Side-chain replacements in a minibinder against FepC

The target was the ferric enterobactin transport ATP-binding protein FepC from Paenibacillus sp. UNCCL117.

Target sequence: MALAQQTDILLLDEPTTYLDISYQIEILDLLTDLNRRRGTTIVMVLHDINLSARYADYIFALRKGKLIAQGSPDQVITSELIDTVFGLDCQVIKDPVSHSPFIIPKGRHYVNA

Starting binder sequence: GNAFIIVIQKGKLDPGTRYPLPAEEVDEDDPDDRRYYLVIMTYNKDTGETEFELVSADDDPEEFEEVYEEYLEWISQ

Modelled complex:
């Protein structure tokens, strides 16, 4: 649901759900264009950690109704926090395209180690 | 499952104005279990930063109700 009032703010609930990856990127790029060109503030719920890190200026990370962390992607998307919030052992690298944090899940099994 | 992320792209806000915005979480394991939040944004012109506060209906129901009424007044204009 999008809300438009006297201030240029857009509130979106999971705008990428049920879309393939190319459409997810197209929508997020469109929202970023609005933010950059018109100064529109975007507030949205996302479940993909790497997309969140790529497109966010600021993040709230929540687990079971509790706020666990907030801040910039660099402050929030750390291996310690991702383990706490998502229960996921991971390595965090710098995304070579966007330069934002990028998580690599470790898991227990690989096809080619 | 029970984790999610609210993502903000900062834009232009009137200095000092509070912008309470609703957010909703639906538990994927129990769709009838919904959690409600308000994200409060204020642009502080003295620091040049947008400040953020999250209010949870479950954790702080009295504050949530007060801020939610502020949101309703805002959208009725």
């Amino acid at each position: 649901m999008a809300l438009a009032q006297q201030t240029d703010i857009l509130l979106l609930d999971e705008p990428t759900t049920y879309l393939d990856i190319s459409y997810q990127i197209e929508i997020l790029d469109l929202l970023t264009d609005l933010n950059r060109r018109r100064g529109t503030t975007i507030v949205m719920v996302l479940h993909d950690i790497n997309l969140s890190a790529r497109y966010a200026d600021y993040i709230f990370a929540l687990r079971k109704g509790k706020l666990i962390a907030q801040g910039s992607p660099d402050q929030v998307i750390t291996s310690e926090l991702i383990d706490t919030v998502f229960g996921l052992d991971c390595q965090v690298i710098k995304d070579p395209v966007s330069h934002s944090p990028f998580i690599i899940p470790k898991g227990r099994h690989y096809v080619n180690a | 499952g029970n984790a999610f992320i609210i993502v903000i792209q900062k834009g232009k806000l009137d200095p000092g104005t509070r912008y309470p915005l609703p957010a909703e979480e639906v538990d994927e394991d129990d769709p009838d279990d919904r959690r409600y939040y308000l994200v409060i944004m204020t642009y502080n012109k003295d620091t040049g930063e947008t400040e953020f506060e999250l209010v949870s209906a479950d954790d702080d129901p009295e504050e949530f109700e007060e801020v939610y009424e502020e949101y309703l007044e805002w959208i009725s204009q």

All structures and effects reported here are unverified predictions from a structural model, not measurements.

The first design put arginine in place of the binder's Gln9, on strand 1, and tyrosine in place of Trp74, on the helix. Gln9 had hydrogen-bonded to the target's Thr32 and Tyr55 backbone, and Trp74 had rested against target Ile9. The pair was predicted to improve binding and became the template, the best design so far, on which further replacements were made. Arg9 formed a salt bridge with target Asp57 and a hydrogen bond to Asn35, while Tyr74 kept the Ile9 contact. The new polar contacts may have helped, but neither replacement was tested alone.

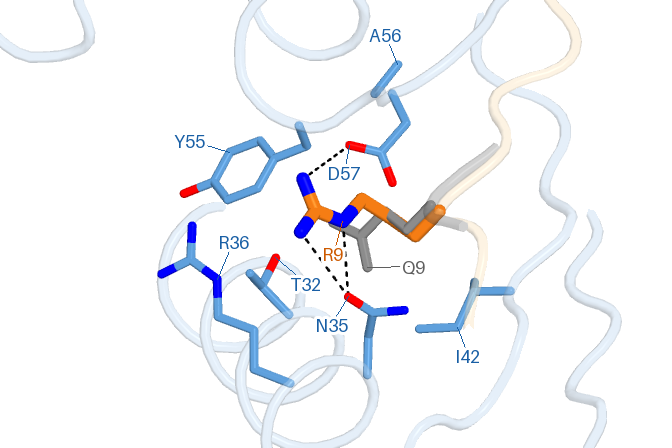
Arginine (orange) in place of Gln9 (gray), with target residues including Asn35, Arg36 and Asp57 in blue. Only one of the repeated predictions is pictured each time, with dashes for its possible hydrogen bonds; only those that persist from model to model count as bonds in the text.

The second design had methionine in place of Val7 and of Glu53, and glutamine in place of Ile75. Val7, on strand 1, had contacted the target's Met44, Leu46, Ser52 and Ala56; Glu53 had grazed Phe60, and Ile75 made no lasting contact. Predicted binding was impaired, and the template was kept. Met7 exchanged Ser52 for target Tyr55, while the other positions stayed peripheral. A short, branched side chain may suit this pocket and the strand better.

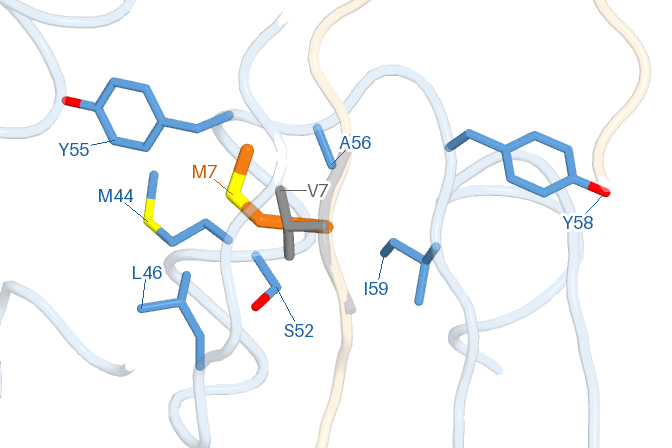
Methionine in place of Val7, with target Met44, Leu46, Ser52, Tyr55 and Ala56.

Next, glutamate was put in place of Asp58, a binder loop residue with no persistent target contact. This was predicted to impair binding and was dropped. Glu58 also stayed clear of the target, and although binder Leu21 lost its contact with target Val43, the contacts offered no clear explanation.

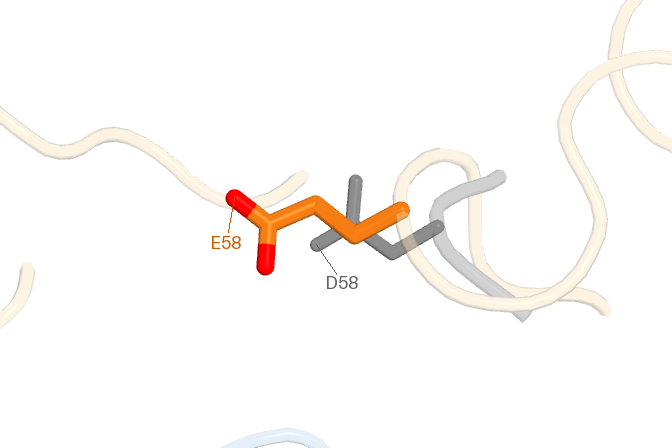
Glutamate in place of Asp58, with no target residue near enough to be drawn.

The fourth design placed tyrosine at both Val7, which sat against the target's Met44 and Leu46, and Arg9, the partner of target Asp57. Predicted binding fell sharply, and the design was discarded. No reliable complex could be modelled. Both positions hydrogen-bonded to the target's backbone, so bulky rings there may have prevented the strands from pairing.

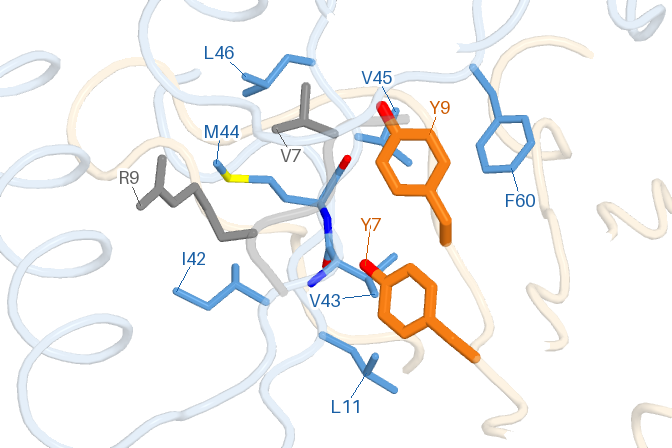
Tyrosine in place of Val7 and Arg9, overlaid on the earlier pose, with target Ile42, Met44 and Leu46.

The fifth design had glutamine in place of Ile5, a strand 1 residue lying against the target's Ile49, Ser52, Ile59 and Phe86. The replacement was predicted to improve binding and entered the template. Gln5 gave up Phe86 but kept the other contacts and hydrogen-bonded to Ser52. Its amide probably satisfied a hydroxyl that isoleucine could only cover in this largely nonpolar pocket.

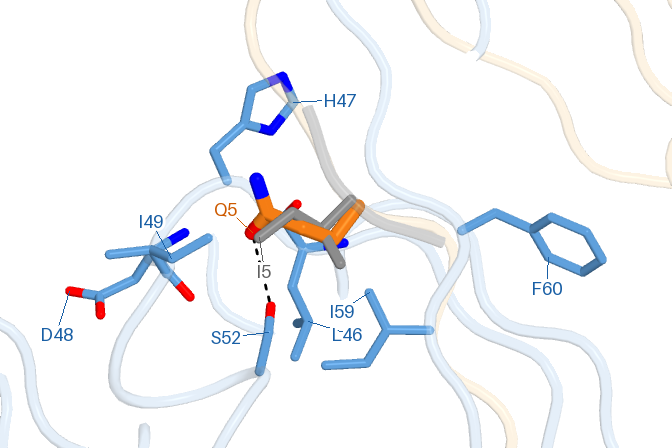
Glutamine in place of Ile5, with target Ile49, Ser52 and Ile59.

Leucine in place of Lys10, threonine in place of Glu53 and aspartate in place of Leu54 came next. The Lys10 loop backbone had bonded to the target's Asn35 and Asp57. On strand 4, Glu53 had skimmed target Phe60, and Leu54 had covered Phe60, Leu62 and Leu67. The combination was predicted to impair binding severely and was rejected. It yielded no dependable binding arrangement. A carboxylate against that hydrophobic patch was a plausible cause, though it was not tested separately.

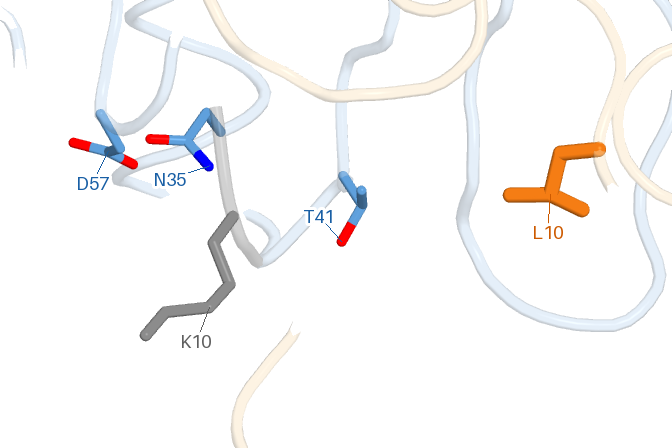
Leucine in place of Lys10, overlaid on the earlier pose, with target Asn35, Thr41 and Asp57.

The seventh design carried arginine in place of Ile8 and isoleucine in place of Leu21. Ile8, on strand 1, had lain against the target's Tyr58 and Phe60, and Leu21, on strand 2, against Ile9 and Val43. A large loss of binding was predicted, so the template stood. The binder could not be placed with confidence. Burying a charge among nonpolar groups seemed likelier to be responsible than the conservative change at position 21.

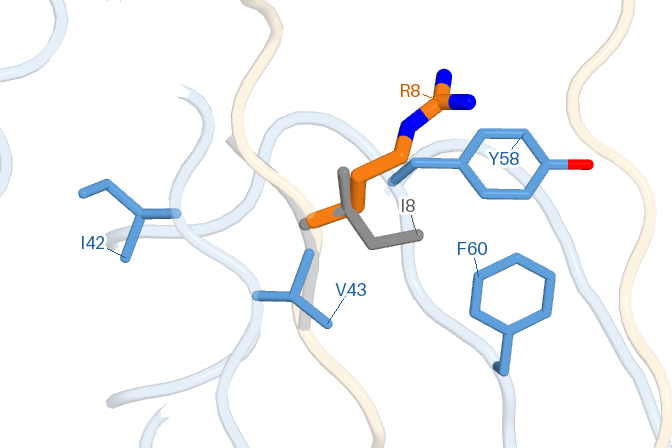
Arginine in place of Ile8, with target Val43, Tyr58 and Phe60.

Lysine was then put in place of Arg9, which in this template bonded to the target's Asn35, Asp57 and Tyr55 backbone and lay near the like-charged Arg36. Predicted binding was essentially unchanged, and arginine was retained. Lys9 lost the salt bridge and the Asn35 bond but also escaped Arg36, kept the Tyr55 bond and reached target Met44. These changes may have cancelled out, and the salt bridge appeared dispensable.

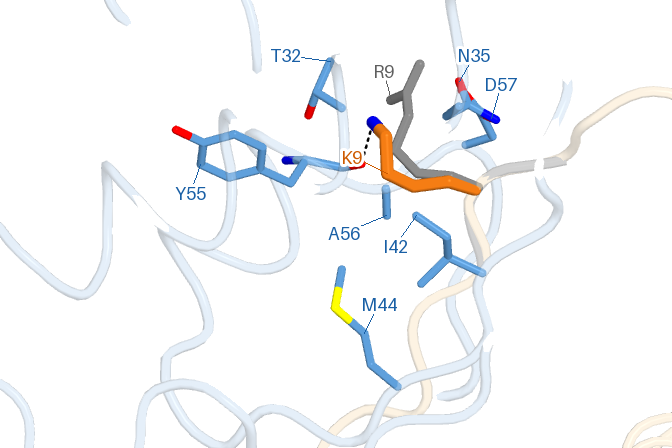
Lysine in place of Arg9, with target Asn35, Met44, Tyr55 and Asp57.

The ninth design had glutamate in place of Arg9, beside target Asp57, and tryptophan in place of Tyr74, which touched target Ile9 and hydrogen-bonded to the Thr7 backbone. This was predicted to impair binding greatly and was not kept. No credible bound structure emerged. Since the starting binder had accommodated Trp74, repulsion between Glu9 and Asp57 was the likelier cause.

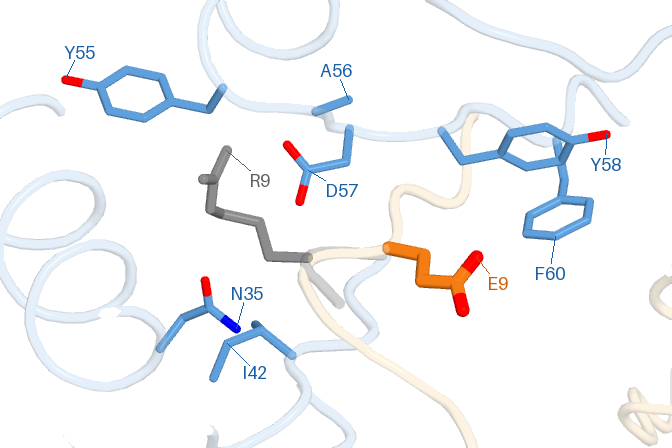
Glutamate in place of Arg9, with target Asn35, Tyr55 and Asp57.

The tenth design altered the binder's helix, with phenylalanine in place of Tyr74 and leucine in place of Ile75. Only Tyr74 had steadily engaged the target, at Thr7 and Ile9. Predicted binding was much weaker, and both replacements were dropped. Phe74 touched target Gln6 and Ile9 but had no hydroxyl for the Thr7 bond, and Leu75 made no steady contact. The missing bond may have contributed, but hardly explained so large a loss.

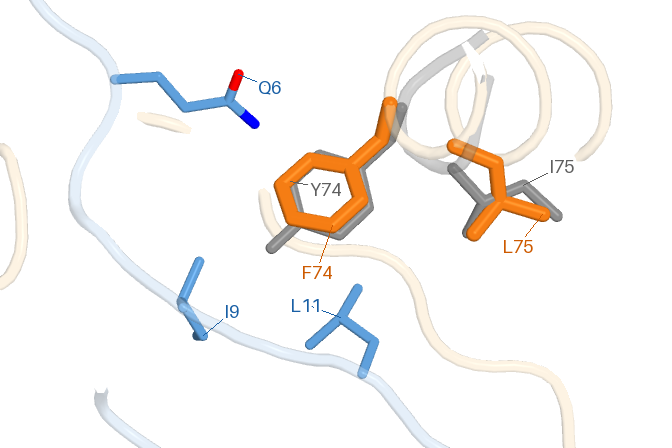
Phenylalanine in place of Tyr74 and leucine in place of Ile75, with the earlier binder overlaid on the new pose and target Gln6, Ile9 and Leu11.

Two loop replacements followed: alanine in place of Asn2, which lay against target Lys64 and paired with its backbone, and phenylalanine in place of Leu13, which brushed target Thr41. They were predicted to impair binding severely, leaving the template as it was. The model found no trustworthy complex. Alanine can make the same backbone bond, so the earlier contacts did not account for the result.

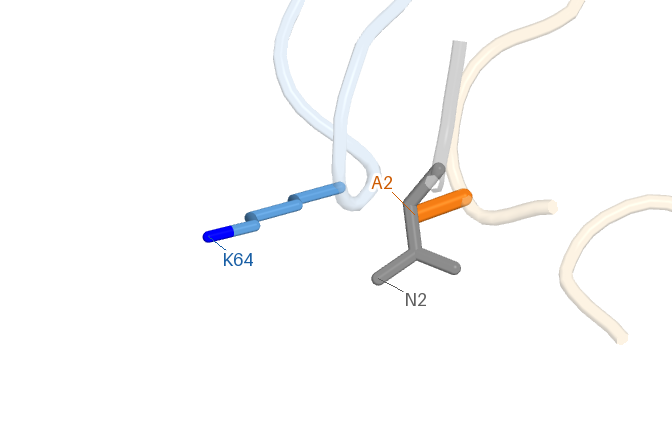
Alanine in place of Asn2, with target Lys64.

The twelfth design had proline in place of Lys10, whose backbone bonded to the target's Asn35 and Asp57, and serine in place of Glu24, which lay on strand 2 near target Asp13. An improvement in binding was predicted, and this became the template. Pro10 kept the Asn35 bond and rested against Asp57, while Ser24 lightly touched Asp13 and Val45. Relief of charge repulsion, a stiffer loop or both could have been responsible.

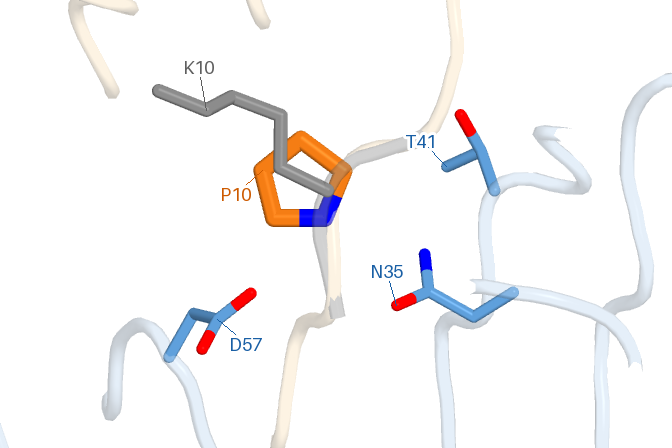
Proline in place of Lys10, with target Asn35, Thr41 and Asp57.

Lysine was next put in place of Leu54, which covered the target's Phe60, Leu62 and Leu67. This alone was predicted to impair binding drastically, and leucine stayed. The binder no longer adopted a well-defined position. Together with the earlier aspartate design, this suggested that the hydrophobic patch tolerated neither charge.

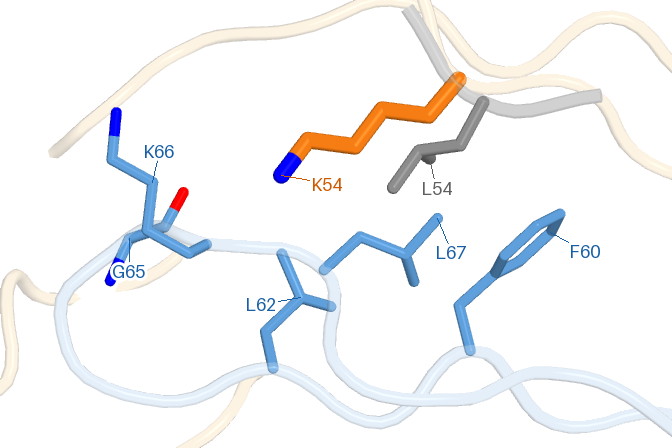
Lysine in place of Leu54, overlaid on the earlier pose, with target Phe60, Leu62 and Leu67.

The fourteenth design had aspartate in place of Phe4, a strand 1 residue against the target's Val45, His47 and Leu62, and isoleucine in place of Tyr74, which touched target Ile9. The pair was predicted to impair binding and was set aside. Asp4 hydrogen-bonded to His47, whose bond to binder Glu25 was lost, but it approached the like-charged target Glu14 and no longer covered Leu62. Ile74 only grazed target Gln6. Lost hydrophobic contact at either position, or the repulsion, may have outweighed the new bond.

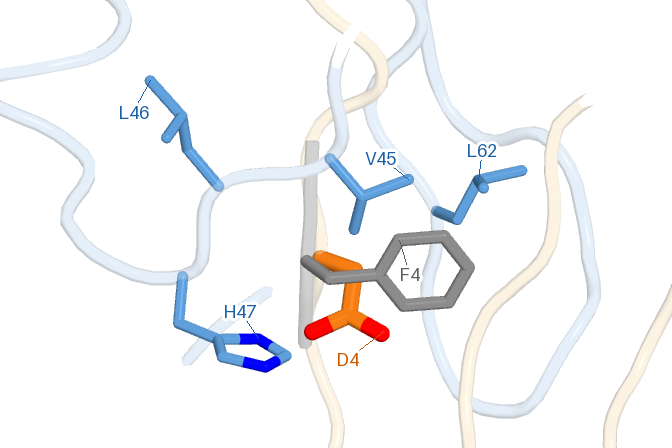
Aspartate in place of Phe4, with target Val45, His47 and Leu62.

Leucine was then placed at both Gln5, which bonded to target Ser52, and Glu25, a strand 2 residue bonded to target His47 near the acidic Asp13 and Glu14. Binding was predicted to be impaired, and the template was retained. Leu5 reached target Ala61 and Phe86, and Leu25 met Val45 and Leu62, while binder Phe4 lost its side-chain contact with Leu62. The added nonpolar contact apparently did not repay the loss of the Gln5 and Glu25 hydrogen bonds.

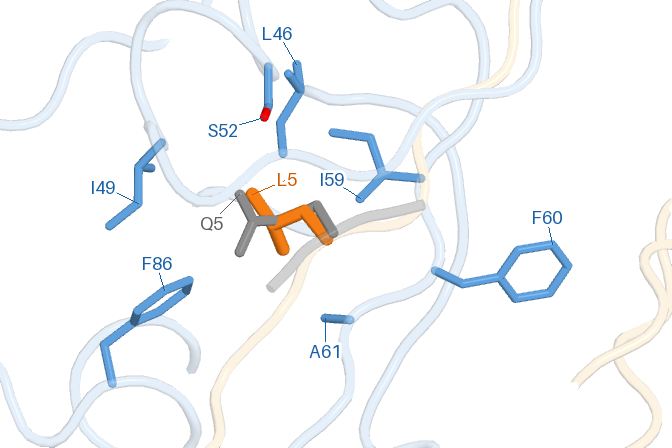
Leucine in place of Gln5, with target Ile49, Ser52, Ala61 and Phe86.

The sixteenth design combined arginine in place of Lys12, valine in place of Ala23 and asparagine in place of Asp33. The Lys12 loop backbone had paired with target Gly39; Ala23, on strand 2, had just reached Val45; and Asp33, in a loop, had no steady partner. The set was predicted to improve binding and was adopted as the template. Arg12 kept the backbone bond, Val23 lightly touched target Val43 and Val45, and Asn33 stayed away. These small differences did not explain the gain, although valine generally favors strands.

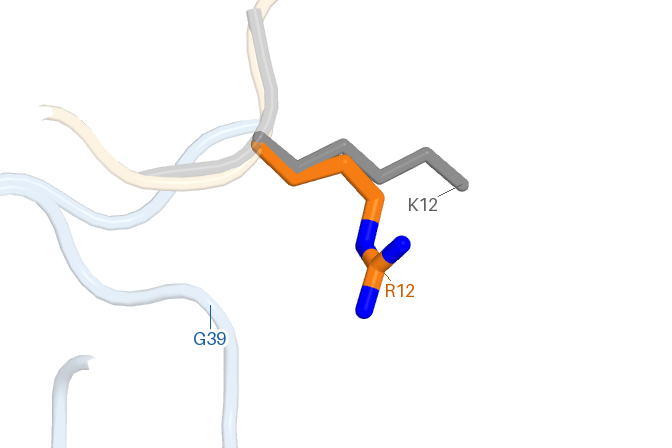
Arginine in place of Lys12, with target Gly39.

Methionine in place of Arg9 was next combined with lysine in place of Glu28. Arg9 had bonded to the target's Asn35, Tyr55 and Asp57, and Glu28, in a loop, had skimmed His47. No appreciable change in binding was predicted, and the template stayed. Met9 kept its backbone bonds and lay against target Leu31, Thr32, Asn35 and Ile42, while Lys28 remained marginal. Nonpolar contact and relief from target Arg36 may have offset the lost polar bonds.

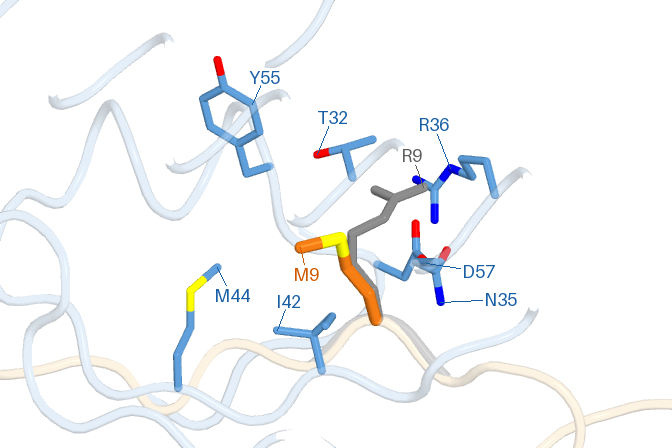
Methionine in place of Arg9, with target Thr32, Asn35, Ile42 and Asp57.

The eighteenth design had phenylalanine in place of Gln5, the partner of target Ser52, and threonine in place of Val23, at the fringe of target Val43 and Val45. It was predicted to impair binding greatly and was discarded. Thr23 sat much as valine had, whereas Phe5 lost the Ser52 bond and extended to target Ala61, Ile77 and Phe86. As with isoleucine and leucine, wider hydrophobic contact seemed a poor substitute for that bond, though Thr23 may have contributed.

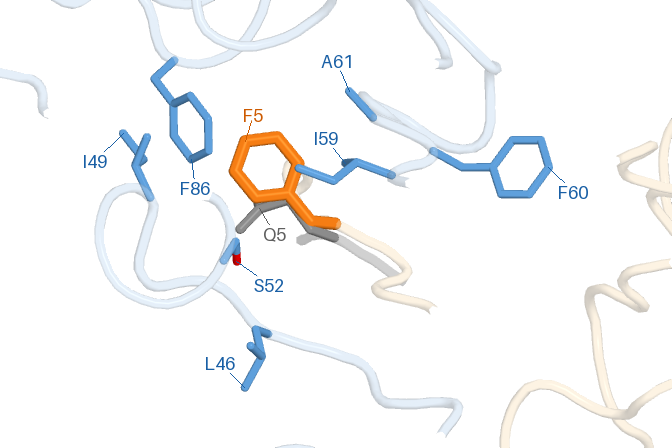
Phenylalanine in place of Gln5, with target Ile49, Ser52, Ile59 and Phe86.

The nineteenth design had glycine in place of Ile6, valine in place of Ile8 and serine in place of Glu28. On strand 1, Ile6 had contacted the target's Phe60 and Leu62, and Ile8 its Val43 and Phe60; Glu28 had grazed His47. Predicted binding dropped steeply, and the design was rejected. Val8 kept its contacts, Ser28 had no steady partner, and Gly6 retained only its backbone pairing. Binder Glu25 also lost its bond to His47. Glycine probably left a cavity and loosened the strand.

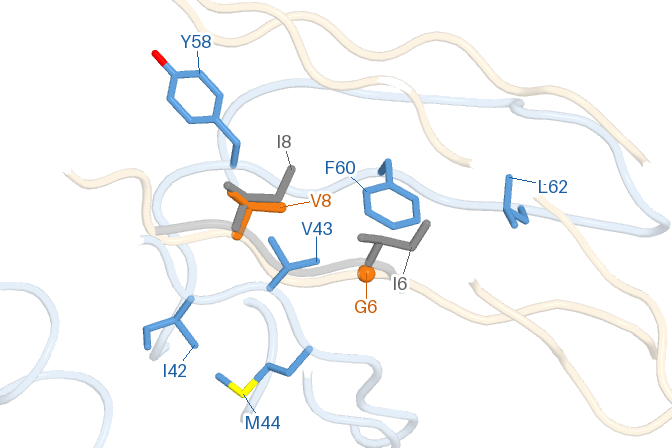
Valine in place of Ile8 and glycine in place of Ile6, with target Val43, Phe60 and Leu62.

The sixteenth design was therefore the best overall, with a confidently modelled interface and far better predicted binding than the start. It carried Gln5, Arg9, Pro10, Arg12, Val23, Ser24, Asn33 and Tyr74.

Final binder sequence: GNAFQIVIRPGRLDPGTRYPLPVSEVDEDDPDNRRYYLVIMTYNKDTGETEFELVSADDDPEEFEEVYEEYLEYISQ

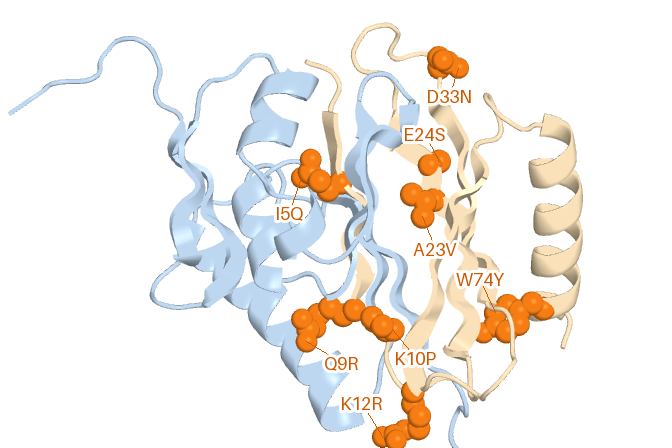
The final complex, with the target in pale blue, the binder in pale orange and the side chains that differ from the start as orange spheres.

The predictions favored a binder whose first strand paired on both sides, with the target's Ile42 to Leu46 and Asp57 to Leu62. They favored hydrophobic side chains at binder positions 4, 6, 8 and 54, covering the target's Val43, Val45, Phe60, Leu62 and Leu67, with a compact valine at 7 and tyrosine at 74. Position 5 did best with glutamine bonded to target Ser52, the only gain traced to a single replacement. Position 9 accepted a long, flexible side chain, whether arginine, lysine or methionine, and proline at 10 with serine at 24 was favored as a pair.

The clearest thing to avoid was charge at binder position 54. Designs with combined replacements also argued against charge at 4 or 8, glycine at 6, hydrophobic residues at 5, larger side chains at 7, and glutamate or tyrosine at 9.